# Designing a minibinder for GTPase Der

The target is a bacterial GTPase Der C-terminal KH-domain-like domain-containing protein.

Target sequence: MVDGEEGPSKQDARLAALVADRGRACVVLINRWDAVQKMDDRNSHVLKDELEVELGHISWAPVLYISALTGKGCHRILSTVREVFEAFNLRVPTGQLNKFLESAVENHSVPQRYHHPVRLNYMTQVRIRPPTFVIFSNTPDGVKAPYKRYLMNRLRARYGFEGSPIRIQLRKKRRPGETR

Starting binder sequence: NKKDEKKLEKSKKKIDKKLKEFLKGKISLKEFFKDLDEIFKDKFKIVKKNLKKIDKLFERIGIKIIIIN

This is the structural model for those sequences.
């Protein structure tokens, strides 16, 4: 990014974190249409990399370049919002999710903890806005953030969810008749 | 500004109503966005005046518009 252009501020990064925490879907508008039109390809890649670093909490959000002054680029806003809203309301049938889970674990096994295997037994989607999935496990605490991120990335690759946060919750699977 | 605030609140109520109809299955996604197109039809003509209004309206359906200047 050239120094004469303002990149994402600390306030923008804080807003991005809040959006992700609140489970809101998101579209990012870069109000620099004229500056972006003057960029060569190197500077465009630098801008995208800087946005990804500073707004990593919402890296899944689409980015549109606009001019609020002239209205340039704004024709894409509503259609992008429609796509994001579709992602925000996406429901995946339980049968598909369990095939997805089996495939994801086969591709990259859950790291083991404390000398016993961590099993991901069953997956279902429990809500939308945002799409929220529950995975039942013998050892839910054994599934750490990097593996959750792996599963989220696989969900996005398989089903899209562009513009929408995704949530994965781990819960304890209990054997029939087992008490706490 | 009072007139603009009343119009914004009316638009928020229309969106809320149409969202409820969509969630109950009374209208399709296509119909929902046709109704949204009507609510937004003039707001993208002068984006500078309407950008905060556009963001506030999309908040009704759970979407945040983040603007980087």

Every structure here, and every gain, loss or lack of change, is computed rather than measured.

Round 1. L36A is predicted to weaken binding, so the starting design remains the template, the best design so far. Binder L36, in helix 2, has no stable target contact, and alanine only grazes target L78. Binder F32 and F33 both lose target F85, suggesting that the leucine supports these aromatic neighbours.

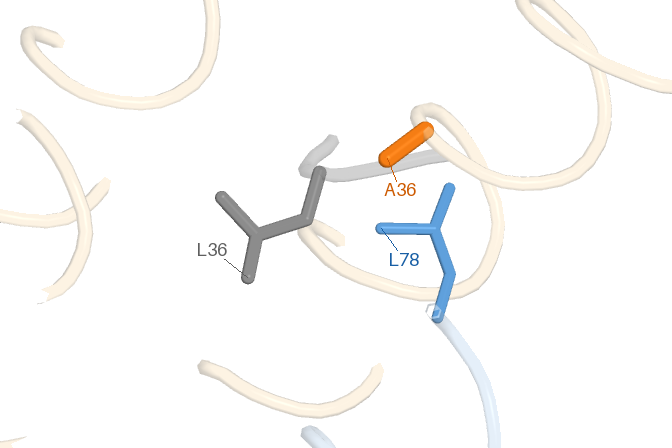
L36A beside target L78, with the old side chain in gray, the new one in orange and the target in blue. Throughout, dashed lines are the polar contacts of just the one model drawn; the text follows the consensus of the predictions, so the two can differ.

Round 2. With V47I+I61L+I66M, predicted affinity rises sharply, and this becomes the template. On the binder's strand, M66 keeps the isoleucine's contacts with target L15, A16 and C26 and adds D12 and I58, plausibly through its longer, flexible side chain. Binder L61 stays against target F85, while position 47 loses a faint contact with target A68. No single replacement can be given the credit.

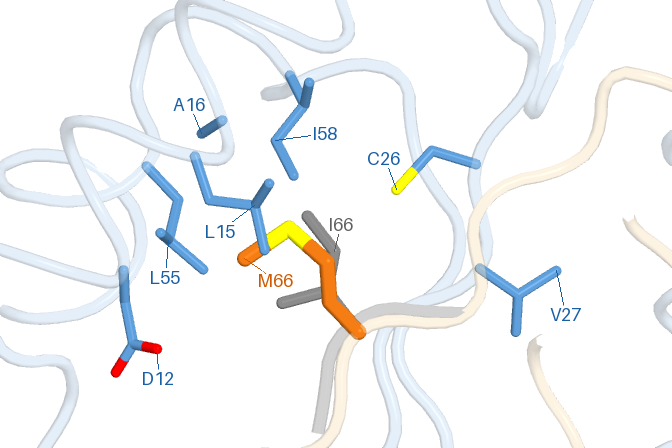
I66M among target D12, L15, A16, C26 and I58.

Round 3. F22W+F32V+L61A makes the modelled interface deteriorate badly. Tryptophan in helix 1 keeps target F85 and N89 and adds R129, and alanine still meets F85, but valine loses it. Shrinking the side chains around that target ring may cost more than tryptophan can repay. The template stands.

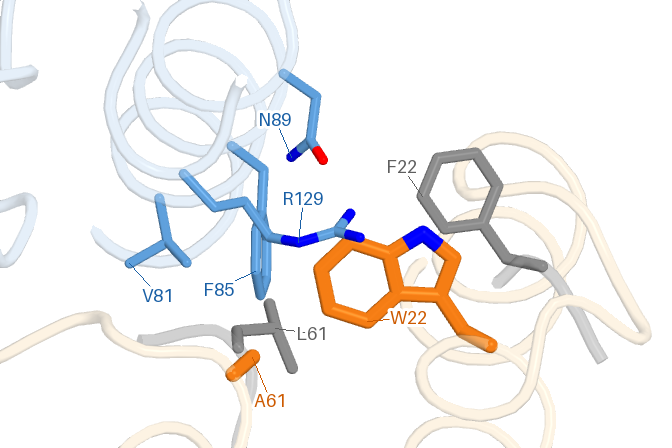
F22W and L61A with target V81, F85, N89 and R129.

Round 4. L29I+F33E+M66R is predicted to weaken binding greatly and is discarded. The binder can no longer be placed reliably, so its new contacts are unknown. In the template, binder L29 and F33 lie against target F85, and binder M66 against target L15 and I58. Putting charges into these largely nonpolar patches is a likely problem.

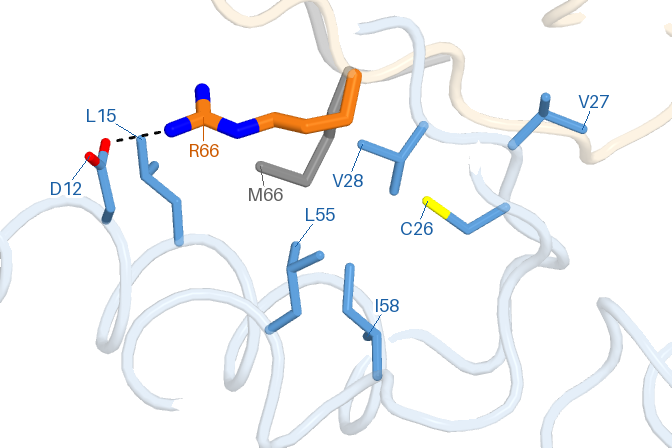
M66R in an uncertain placement near target D12, L15, C26 and I58.

Round 5. K48Q is predicted to strengthen binding and joins the template. The lysine in helix 3 rests against target G71. Glutamine keeps that contact and adds hydrogen bonds to the backbone of target A68 and L69, so its neutral amide appears well matched to this loop.

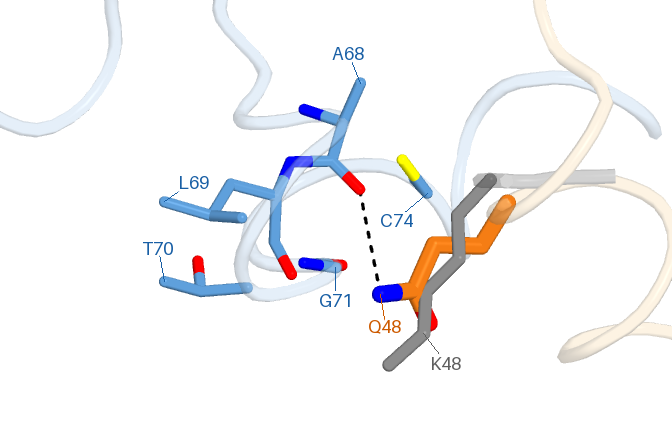
K48Q beside target A68, L69, T70 and G71.

Round 6. After L36A+Q48P+K64Y, predicted affinity falls steeply, and the template is kept. Proline touches target A68 and L69 but cannot donate the glutamine's hydrogen bonds. Tyrosine preserves the strand's backbone pairing while losing target L15 and R24. Since L36A is unfavorable alone in round 1, all three replacements may contribute.

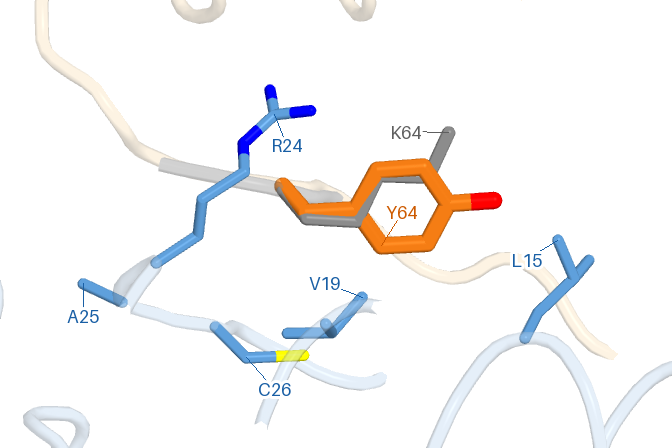
K64Y near target L15, V19 and R24.

Round 7. With D37G+F40G+I65L, the modelled interface deteriorates severely, so none is retained. The glycines remove binder D37's salt bridge to target R82 and binder F40's contact with target L78, and may also loosen helix 2. On the strand, leucine adds target V27. Binder F22 shifts from target F85 to L78 and R82, suggesting a wider rearrangement.

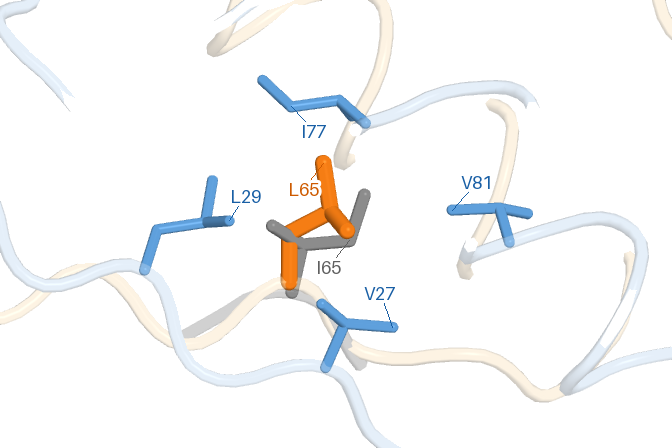
I65L with target V27, L29, I77 and V81.

Round 8. F22T brings a large fall in predicted affinity, and the template keeps its phenylalanine. That ring lies against target F85 and N89, whereas threonine makes no lasting contact. A small polar side chain apparently cannot replace the reach and surface of an aromatic one here.

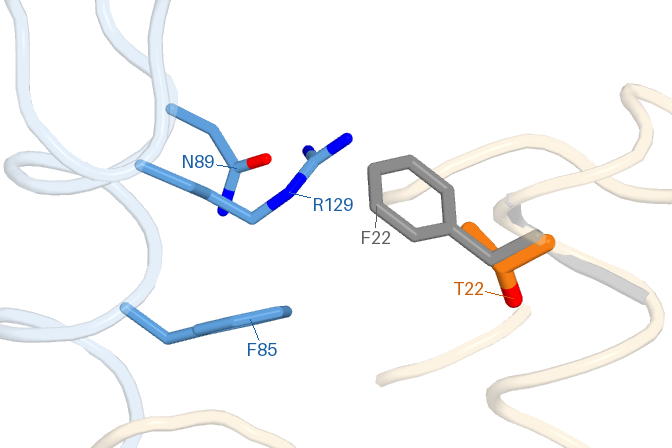
F22T near target F85, N89 and R129.

Round 9. I47L+Q48P+K49D is predicted to weaken binding substantially and is dropped. Within helix 3, position 47 trades target L78 for a glancing touch on A68, and position 49 stays off the target. Proline again removes the hydrogen bonds to the target loop and may distort the helix.

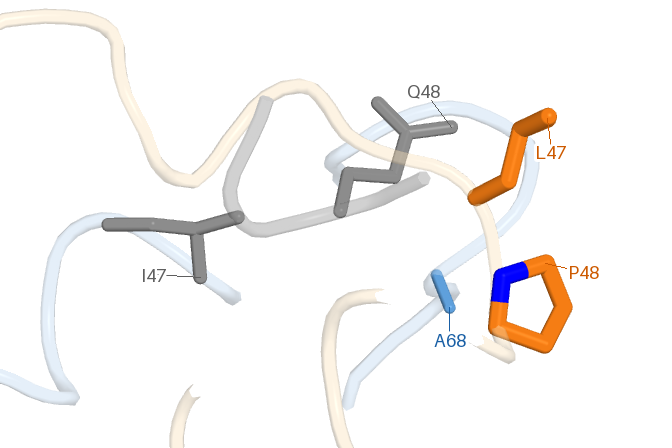
Q48P and I47L near target A68, with the old binder laid onto the new pose.

Round 10. F44M+Q48K+M66L leaves predicted affinity about level, so the template holds. Binder position 44 moves from target C74 and H75 to L78. Lysine gives up the loop hydrogen bonds, and leucine keeps the strand pairing but, of the methionine's side-chain partners, only target L15. Binder M44 may offset these losses, though it is not tested alone.

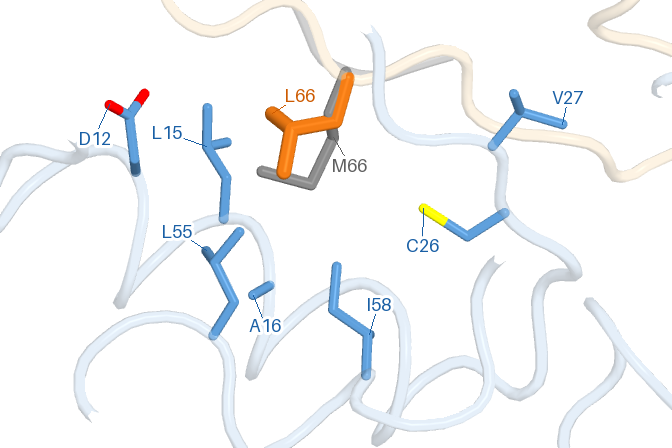
M66L among target D12, L15, A16, C26 and I58.

Round 11. With K49D alone, predicted affinity falls, and the lysine stays. Neither side chain holds a target contact. Elsewhere, binder F33 loses target E86 and binder I54 gains target I77, which does not clearly explain the result.

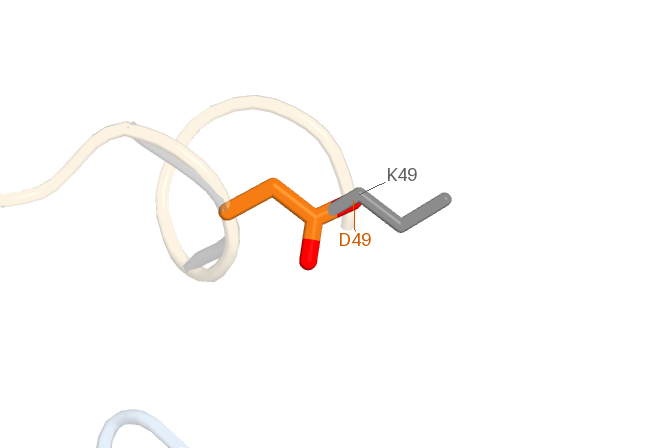
K49D, with no target residue close enough to draw.

Round 12. I63L makes the modelled interface deteriorate sharply and is not adopted. The strand's isoleucine touches target A25, V84 and F85 and forms a backbone hydrogen bond to R24. Leucine gains target V81 but loses F85 and that bond, while binder F32 also slips off target F85. The two side chains are the same size, so shape probably matters: isoleucine branches nearer the backbone, which also suits a strand.

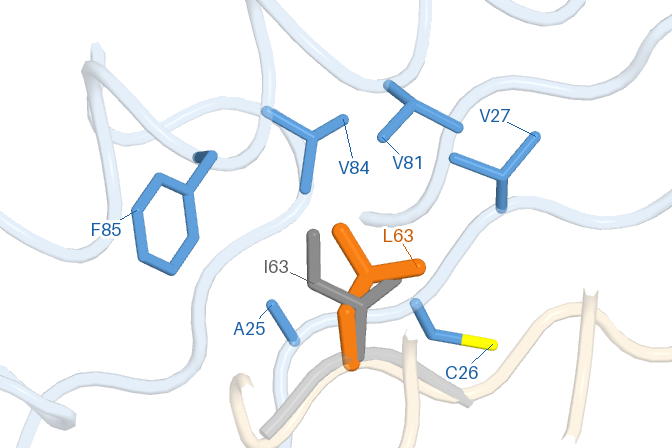
I63L among target A25, V81, V84 and F85.

Round 13. K26E has essentially no effect on predicted affinity, and the template is unchanged. This binder loop position makes no stable target contact with either charge, which may be why it tolerates the reversal.

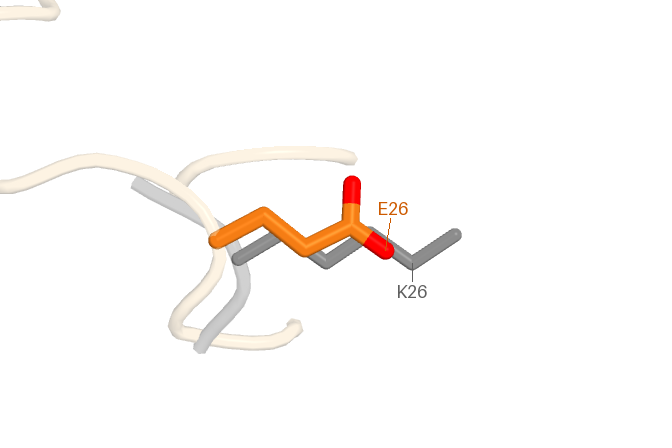
K26E, with no target residue near enough to show.

Round 14. Under G62N, predicted affinity holds steady, so glycine remains. In the loop before the binder's strand, asparagine keeps the backbone hydrogen bond with target A25, touches target F88 and hydrogen bonds to target R24. The additions bring no clear benefit, perhaps because they must compete with water.

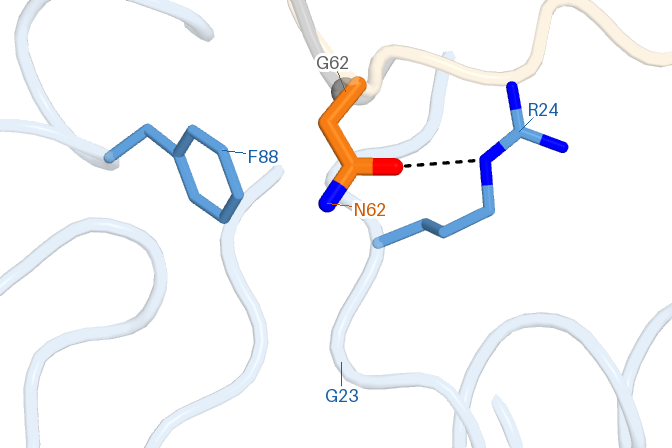
G62N beside target G23, R24 and F88.

Round 15. E31K+Q48K+M66L is predicted to weaken binding and is set aside. Binder position 31 has no lasting target contact before or after. As in round 10, K48 lacks the loop hydrogen bonds and L66 loses target D12, A16, C26 and I58. The poorer outcome here could reflect either the absence of F44M or the addition of E31K.

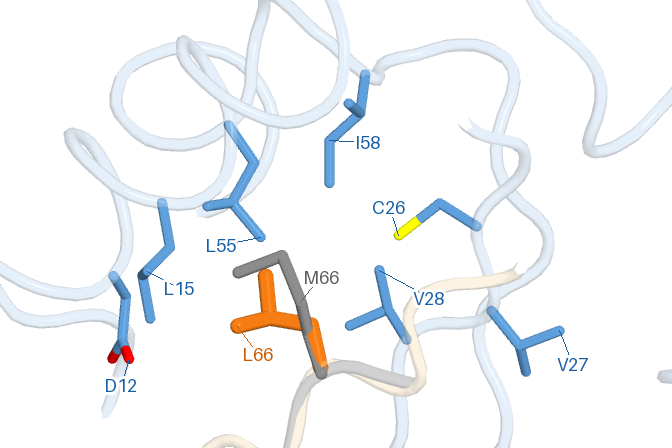
M66L with target D12, L15, C26 and I58.

Round 16. With Q48H+F58Y+E59I, predicted affinity falls a long way, leaving the template in place. Histidine touches target A68, T70 and G71 without the glutamine's hydrogen bonds. In helix 4, tyrosine keeps target V81 but loses L78, and isoleucine settles against target R24. The missing bonds and a hydroxyl in a nonpolar patch are both plausible causes.

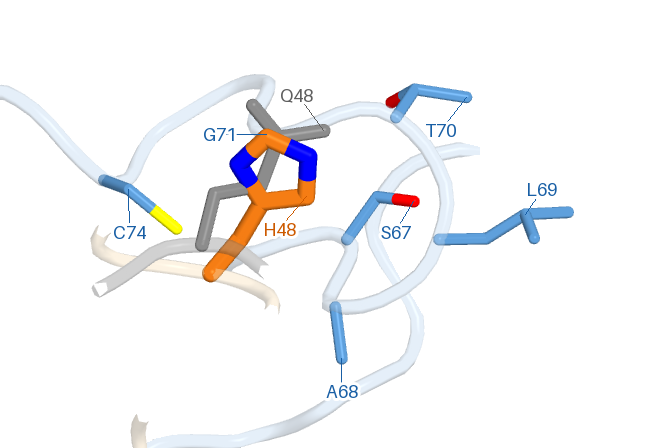
Q48H beside target A68, L69, T70 and G71.

The best design overall is the template from round 5, carrying V47I+K48Q+I61L+I66M. Its predicted affinity is far above that of the start, and its interface is modelled with confidence.

Final binder sequence: NKKDEKKLEKSKKKIDKKLKEFLKGKISLKEFFKDLDEIFKDKFKIIQKNLKKIDKLFERLGIKIMIIN

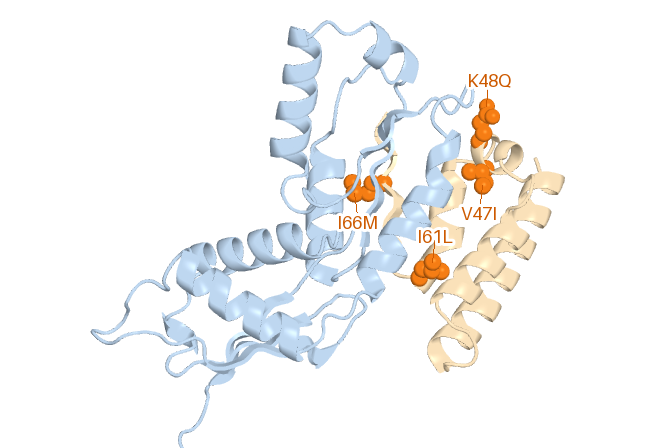
The final complex, with the target in pale blue, the binder in pale orange and the side chains that differ from the start as orange spheres.

The predictions favor a binder whose residues 62 to 68 pair, backbone to backbone, with target A25, V27, L29 and N31. Along that stretch they prefer isoleucine to leucine at 63. Methionine at 66 reaches more of the target than isoleucine or leucine, although its effect is never isolated.

They also favor large hydrophobic side chains along the target helix spanning L78 to F85. Binder F22, L29, F32, F33, L61 and I63 surround target F85, with the clearest evidence for F22 and I63. Binder F40, I47 and F58 cover target L78, and the acidic binder D37 pairs with target R82. At binder position 48, glutamine is the preferred partner for the backbone of target A68 and L69.

The modelled results argue against shrinking binder F22 or L36 and against aspartate at 49, even though the last two positions lack stable target contacts. Combined replacements suggest, less firmly, avoiding charges at binder 33 and 66, glycines in helix 2 and proline at 48. The binder loop replacements K26E and G62N are tolerated but offer no predicted gain.